# Swaps in a nanobody against a DUF6922 protein

A phenylalanine sits on a helix of the target, a DUF6922 domain-containing protein from Pirellulales, with a histidine, an aspartate and arginines as neighbors. The starting nanobody was modelled against this patch. All structures and binding outcomes here were computed, and none was tested by experiment.

Target sequence: MPELLRPLFWDCEFDQLSWQEHRDFVTRRILSVGTWESICWLRTRLSDSALREWIERRQGRGLSAQQLRFWELVLDLPSKMVDTWLVSPGRSTWQESSRG

Starting nanobody: QVQLQESGGGLVQAGDSLRLSCTTSGSLSVINIVGWFRQAPGEEREFGASINRGGTTNYADSVKGRFTISRDNAKNTVYLQMNSLKAEDTAVYYCAAGFTLYGTSEDDYDYWGQGTQVTVSS

Numbering runs sequentially along each chain, without an antibody scheme. Swaps were made in the binder, each mutant building on the running best, and positions lie in CDR3 unless noted.

## G to S at position 98, T to G at position 100

Neither binder G98 nor T100 had a steady target contact. This mutant was predicted to bind more strongly than the starting design and became the running best.

S98 made no steady contact, while G100 grazed target D11, F25 and R29. Binder L101 gained packing and a backbone hydrogen bond with D11, though binder N32 lost its bond there. Glycine may have let the loop settle closer, but neither swap was tested alone.

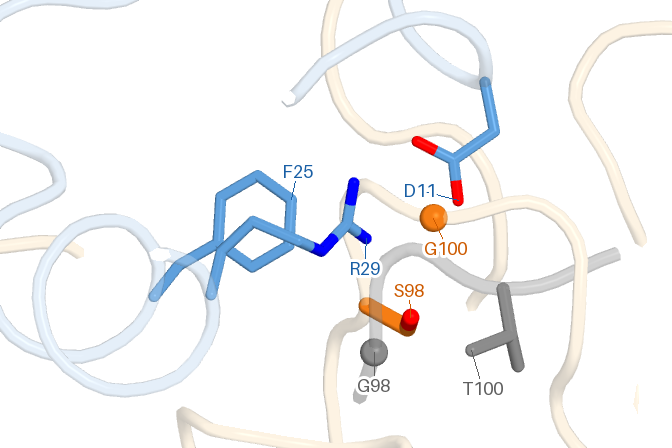
The swaps at positions 98 and 100 near target D11, F25 and R29, with old side chains gray, new ones orange and target residues blue. The close-ups each come from a single predicted structure, whose polar contacts are dashed; the discussion ignores those that don't recur across predictions.

## F to W at position 99, L to H at position 101, D to W at position 107

Binder F99 packed on target L17, H22 and F25, L101 held D11, and D107 formed a salt bridge with R61. Predicted binding weakened relative to the running best.

W99 and H101 kept their predecessors' contacts. W107 packed on target R61 and bonded to R58 through its backbone, but the salt bridge disappeared, as did one between binder D108 and target R99. Added bulk may have fitted poorly.

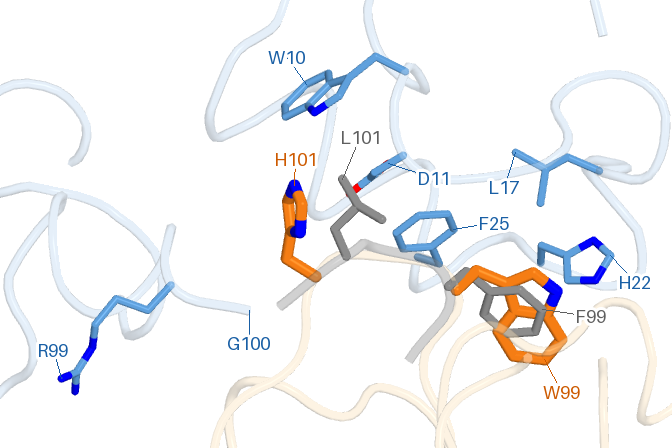
F to W at position 99 and L to H at position 101, near target D11, L17, H22 and F25.

## V to A at position 30, D to I at position 107

Binder V30, in CDR1, packed on target Q16, while D107 lay against R61 and G62. These swaps were likely detrimental to predicted binding.

A30 had no steady contact, and I107 packed on target G62 and W94. The pose shifted, and binder Q1 lost its hold on target E21 and R23. Either swap could have loosened an edge of the interface.

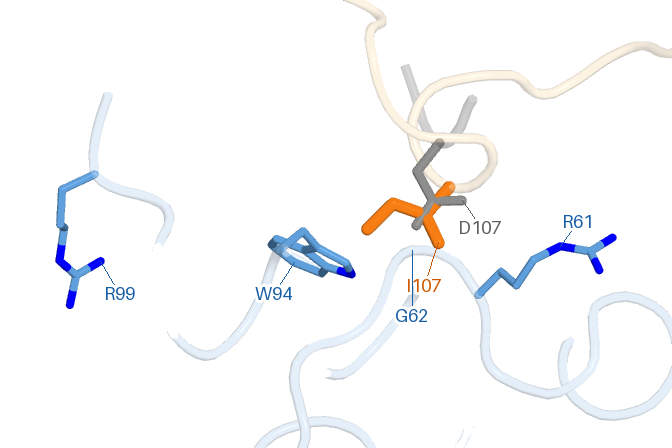
D to I at position 107, near target R61, G62 and W94.

## F to W at position 99, G to Y at position 100, S to N at position 105

Binder F99 rested on target L17, H22 and F25. G100 skimmed D11, F25 and R29, and S105 brushed W94 and R99. The computed effect on binding was strongly unfavorable.

No reliable pose emerged, so new contacts could not be read. Two enlarged neighbors may have crowded target F25.

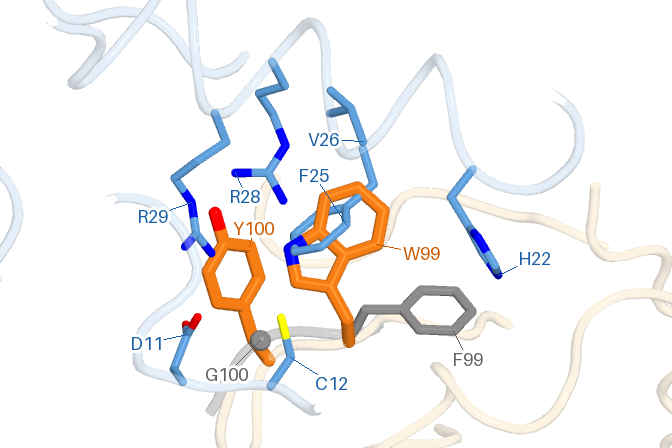
F to W at position 99 and G to Y at position 100, laid onto the earlier pose near target D11, H22, F25 and R29.

## G to S at position 100, Y to Q at position 111

Binder G100 lay lightly against the target, while Y111 hydrogen-bonded to the backbone of target H22 and F25 and packed on H22 and D24. This variant was expected to bind worse.

S100 still made only glancing contact. Q111 bonded to target D24 but lost the tyrosine's backbone bonds and packing, a plausible cause of the decline.

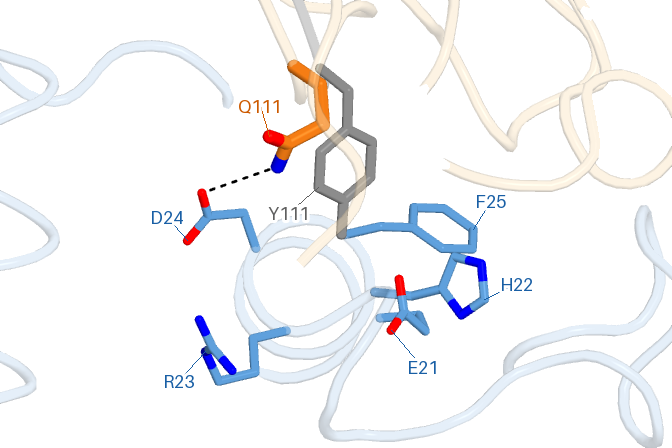
Y to Q at position 111, beside target H22, D24 and F25.

## L to E at position 101, S to Y at position 105, Y to H at position 111

Binder L101 held target D11, S105 grazed W94 and R99, and Y111 bonded to the backbone of H22 and F25. This mutant was predicted to bind far more weakly than the running best.

Its placement was uncertain. Glutamate may have been repelled by target D11, and histidine may have been too short to replace tyrosine.

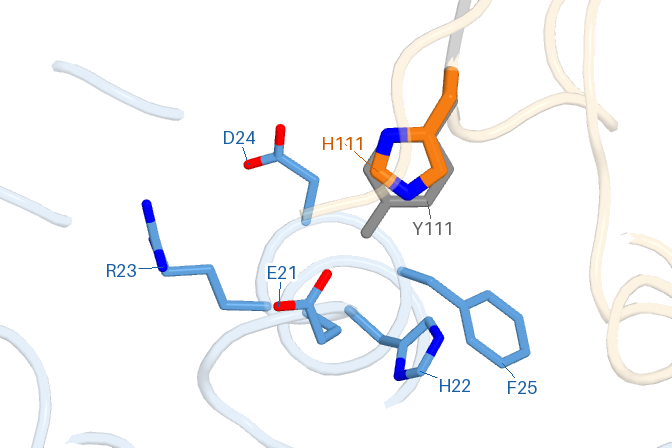
Y to H at position 111, laid onto the earlier pose beside target H22, D24 and F25.

## F to Y at position 99, G to R at position 100, Y to F at position 111

Binder F99, G100 and Y111 all met target F25, through packing, light contact and a backbone-directed hydrogen bond, respectively. Modelled binding was greatly weakened.

No trustworthy pose resulted. Arginine may have crowded the loop near the like-charged target R29, and phenylalanine lacked tyrosine's hydrogen-bonding hydroxyl.

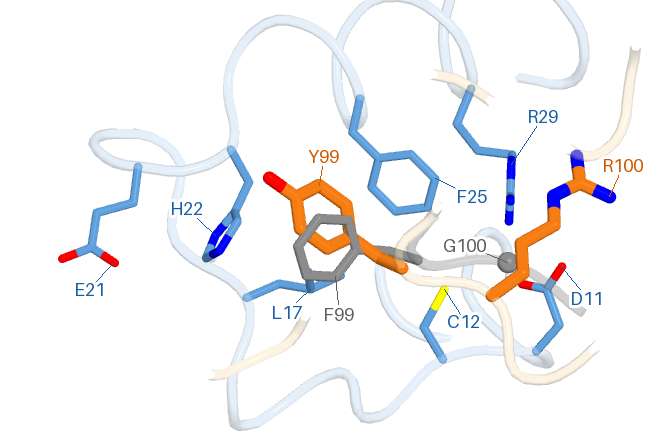
F to Y at position 99 and G to R at position 100, near target D11, H22, F25 and R29.

## F to Y at position 99, G to L at position 100, L to F at position 101

These consecutive binder residues spanned target L17, H22, F25, R29 and D11. The swaps were predicted to be detrimental to binding.

Y99 lost target L17, L100 packed on F25, and F101 spread across D11, C12 and E13. The pose shifted, and binder Q1 lost target E21 and R23. The larger side chains probably gained local packing at the expense of overall fit.

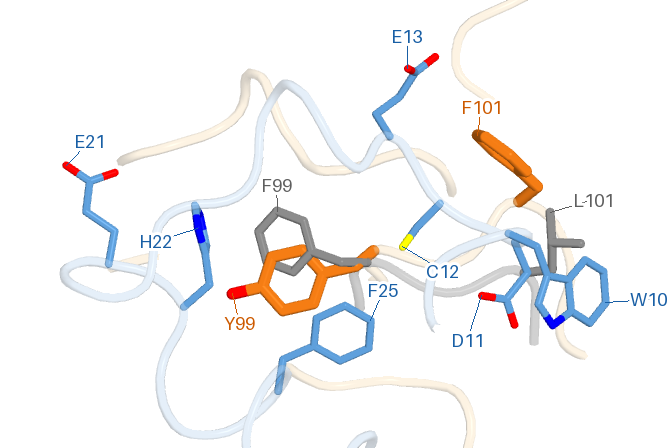
F to Y at position 99 and L to F at position 101, near target D11, C12, E13, H22 and F25.

## D to E at position 107, Y to T at position 111

Binder D107 paired with target R61, and Y111 engaged H22, D24 and F25. The predicted effect on binding was highly unfavorable.

The complex could not be modelled with confidence. Glutamate preserved the charge, so suspicion fell more on threonine, which lacked tyrosine's ring and reach.

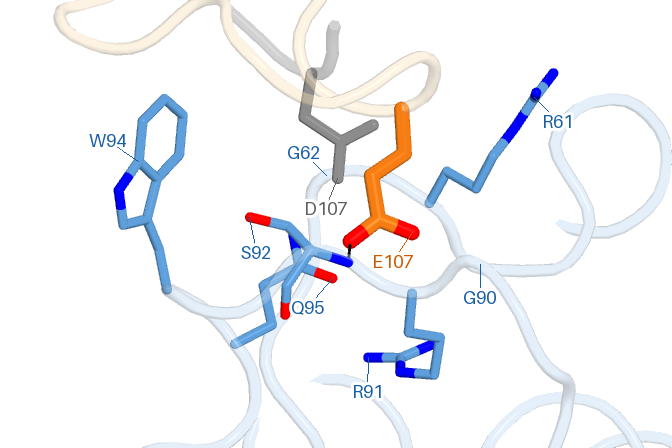
D to E at position 107, near target R61, G62 and W94.

## F to L at position 99, Y to F at position 111

Binder F99 covered target L17, H22 and F25, and Y111 bonded to the backbone of the latter two. This variant was expected to bind much worse.

No dependable pose was found. Leucine kept position 99 hydrophobic, so the missing hydroxyl at 111 was a plausible, though unisolated, cause.

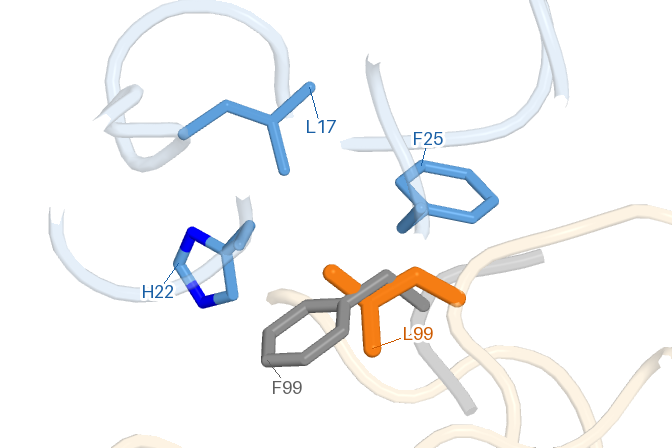
F to L at position 99, near target L17, H22 and F25.

## F to M at position 99, Y to L at position 102

Binder F99 packed on target L17, H22 and F25, whereas Y102 had no steady contact. This mutant was predicted to bind more strongly and became the running best.

M99 retained target H22 and F25, L102 made no steady contact, and binder D108 lost its salt bridge with target R99. Flexible methionine may have fitted the rings better, but the contacts did not explain the gain.

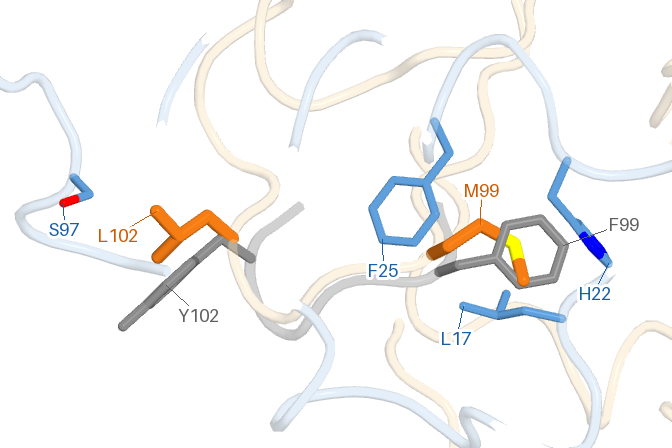
F to M at position 99 and Y to L at position 102, with target L17, H22, F25 and S97.

## M to L at position 99, D to A at position 107

Binder M99 packed on target H22 and F25, and D107 formed its salt bridge with R61. Predicted binding was essentially unchanged, and the running best stayed.

L99 packed on the same rings, while A107 only brushed target R28 and G62. The salt bridge therefore seemed dispensable. Leucine's acceptance here also pointed toward position 111 as the trouble in the earlier leucine-99 mutant.

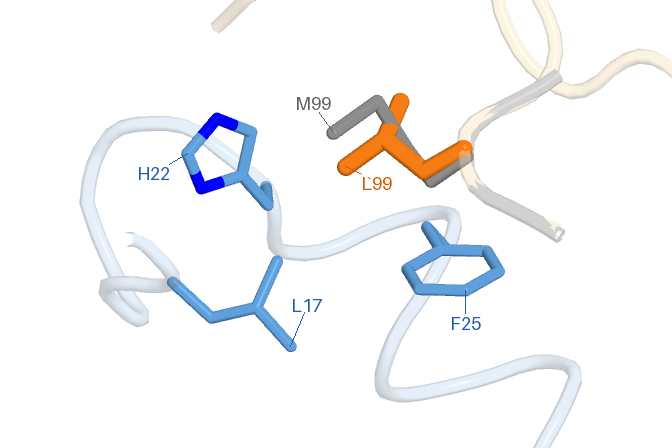
M to L at position 99, beside target L17, H22 and F25.

## L to S at position 101, Y to V at position 111

Binder L101 packed on and bonded to target D11, while Y111 engaged H22, D24 and F25. These swaps were likely very detrimental to modelled binding.

S101 scarcely reached target D11, and V111 kept only packing on F25. Binder Q1 lost its hydrogen bond to target D24, and binder D107 its salt bridge. Losing the tyrosine's backbone bonds may have loosened the wider interface.

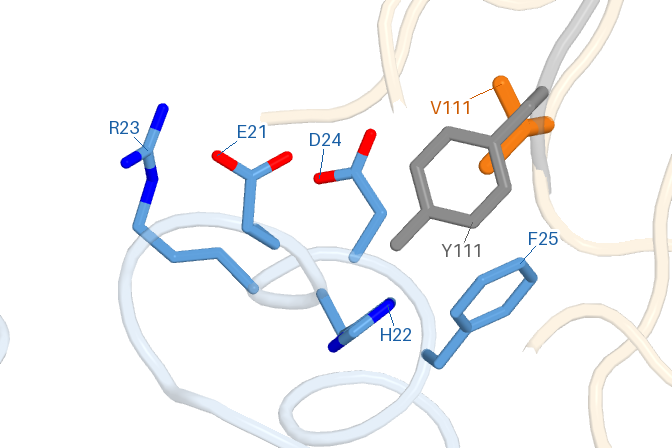
Y to V at position 111, beside target H22, D24 and F25.

## L to T at position 101, D to L at position 110

Binder L101 held target D11. D110 packed on target D24 and F25 and formed salt bridges with R28 and R58. The computed effect on binding was severely unfavorable.

The pose could not be determined reliably. Leucine could not pair with the arginines, a likely cost, although threonine may have contributed.

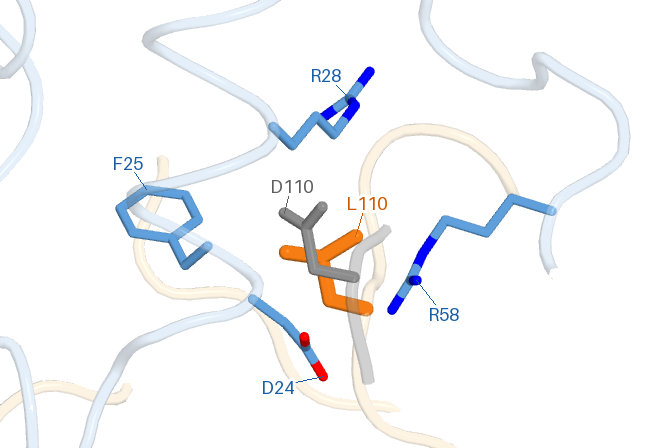
D to L at position 110, among target D24, F25, R28 and R58.

## N to L at position 58, L to S at position 101, Y to L at position 109

Binder N58, in CDR2, and Y109 had no steady contacts, while L101 packed on target D11 and bonded to it through the backbone. This variant was expected to bind better and became the running best.

The pose shifted. S101 kept both interactions and added a hydrogen bond to target D11, and binder M99 gained packing on L17. Neither new leucine made steady contact. A hydroxyl suits an aspartate partner, but serine's share of the gain was not isolated. Its earlier poor showing may have reflected the simultaneous loss of Y111.

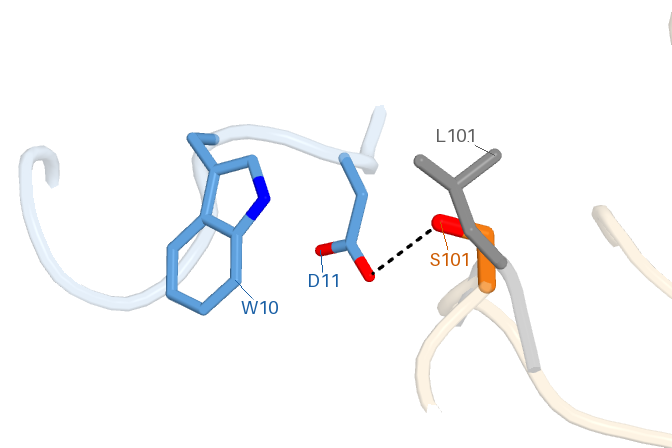
L to S at position 101, beside target W10 and D11.

## R to H at position 53, M to V at position 99, L to V at position 102

Binder R53, in CDR2, grazed target D11, C12 and E13. M99 packed on L17, H22 and F25, and L102 brushed D11. This mutant was predicted to bind more weakly than the running best.

H53 had no steady contact, V99 traded target L17 for C12, and V102 packed on W94. Binder S101 lost its added hydrogen bond to D11, suggesting that the loop had been reseated less favorably.

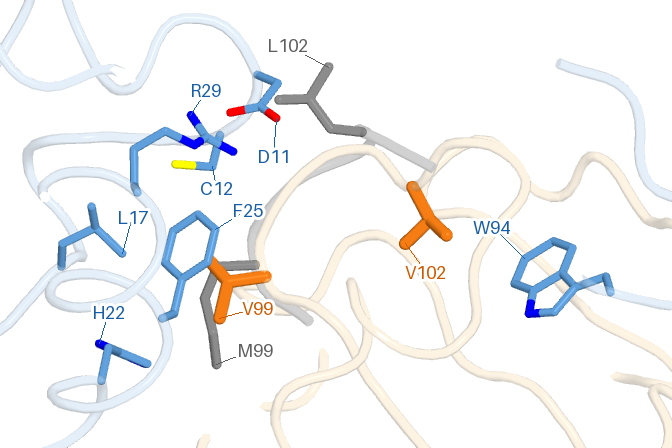
M to V at position 99 and L to V at position 102, near target C12, L17, H22, F25 and W94.

## The final design and what the target wants

The best design overall carried L58, S98, M99, G100, S101, L102 and L109. Its modelled interface was confident, and its predicted binding was far better than the start's.

Final nanobody: QVQLQESGGGLVQAGDSLRLSCTTSGSLSVINIVGWFRQAPGEEREFGASINRGGTTLYADSVKGRFTISRDNAKNTVYLQMNSLKAEDTAVYYCAASMGSLGTSEDDLDYWGQGTQVTVSS

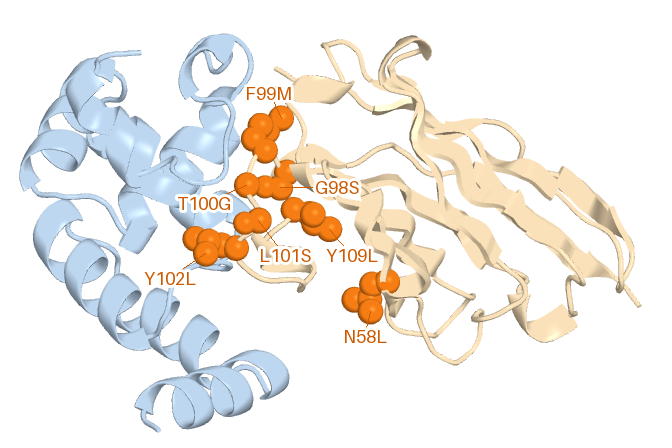
The whole final complex, with the target pale blue, the binder pale orange and side chains that differ from the start as orange spheres.

The predictions favored a CDR3 fitted closely around target F25. At binder position 111 they favored tyrosine, bonding to the backbone of target H22 and F25. Every mutant that replaced it fared worse, although each carried other swaps. Position 99 suited a medium hydrophobic side chain, methionine or leucine, against those two rings. Position 100 suited glycine, and 101 suited serine facing target D11.

The predictions also favored keeping binder D110, which, along with D108, formed a salt bridge with target R28 in the final model. Binder Q1, V2, V30 and N32 supplied contacts outside CDR3, while the charge at 107 appeared optional. The swaps to avoid, judging from these combined mutants, were larger rings at 99, added bulk at 100, an acid at 101, and loss of the aspartate at 110 or the tyrosine at 111.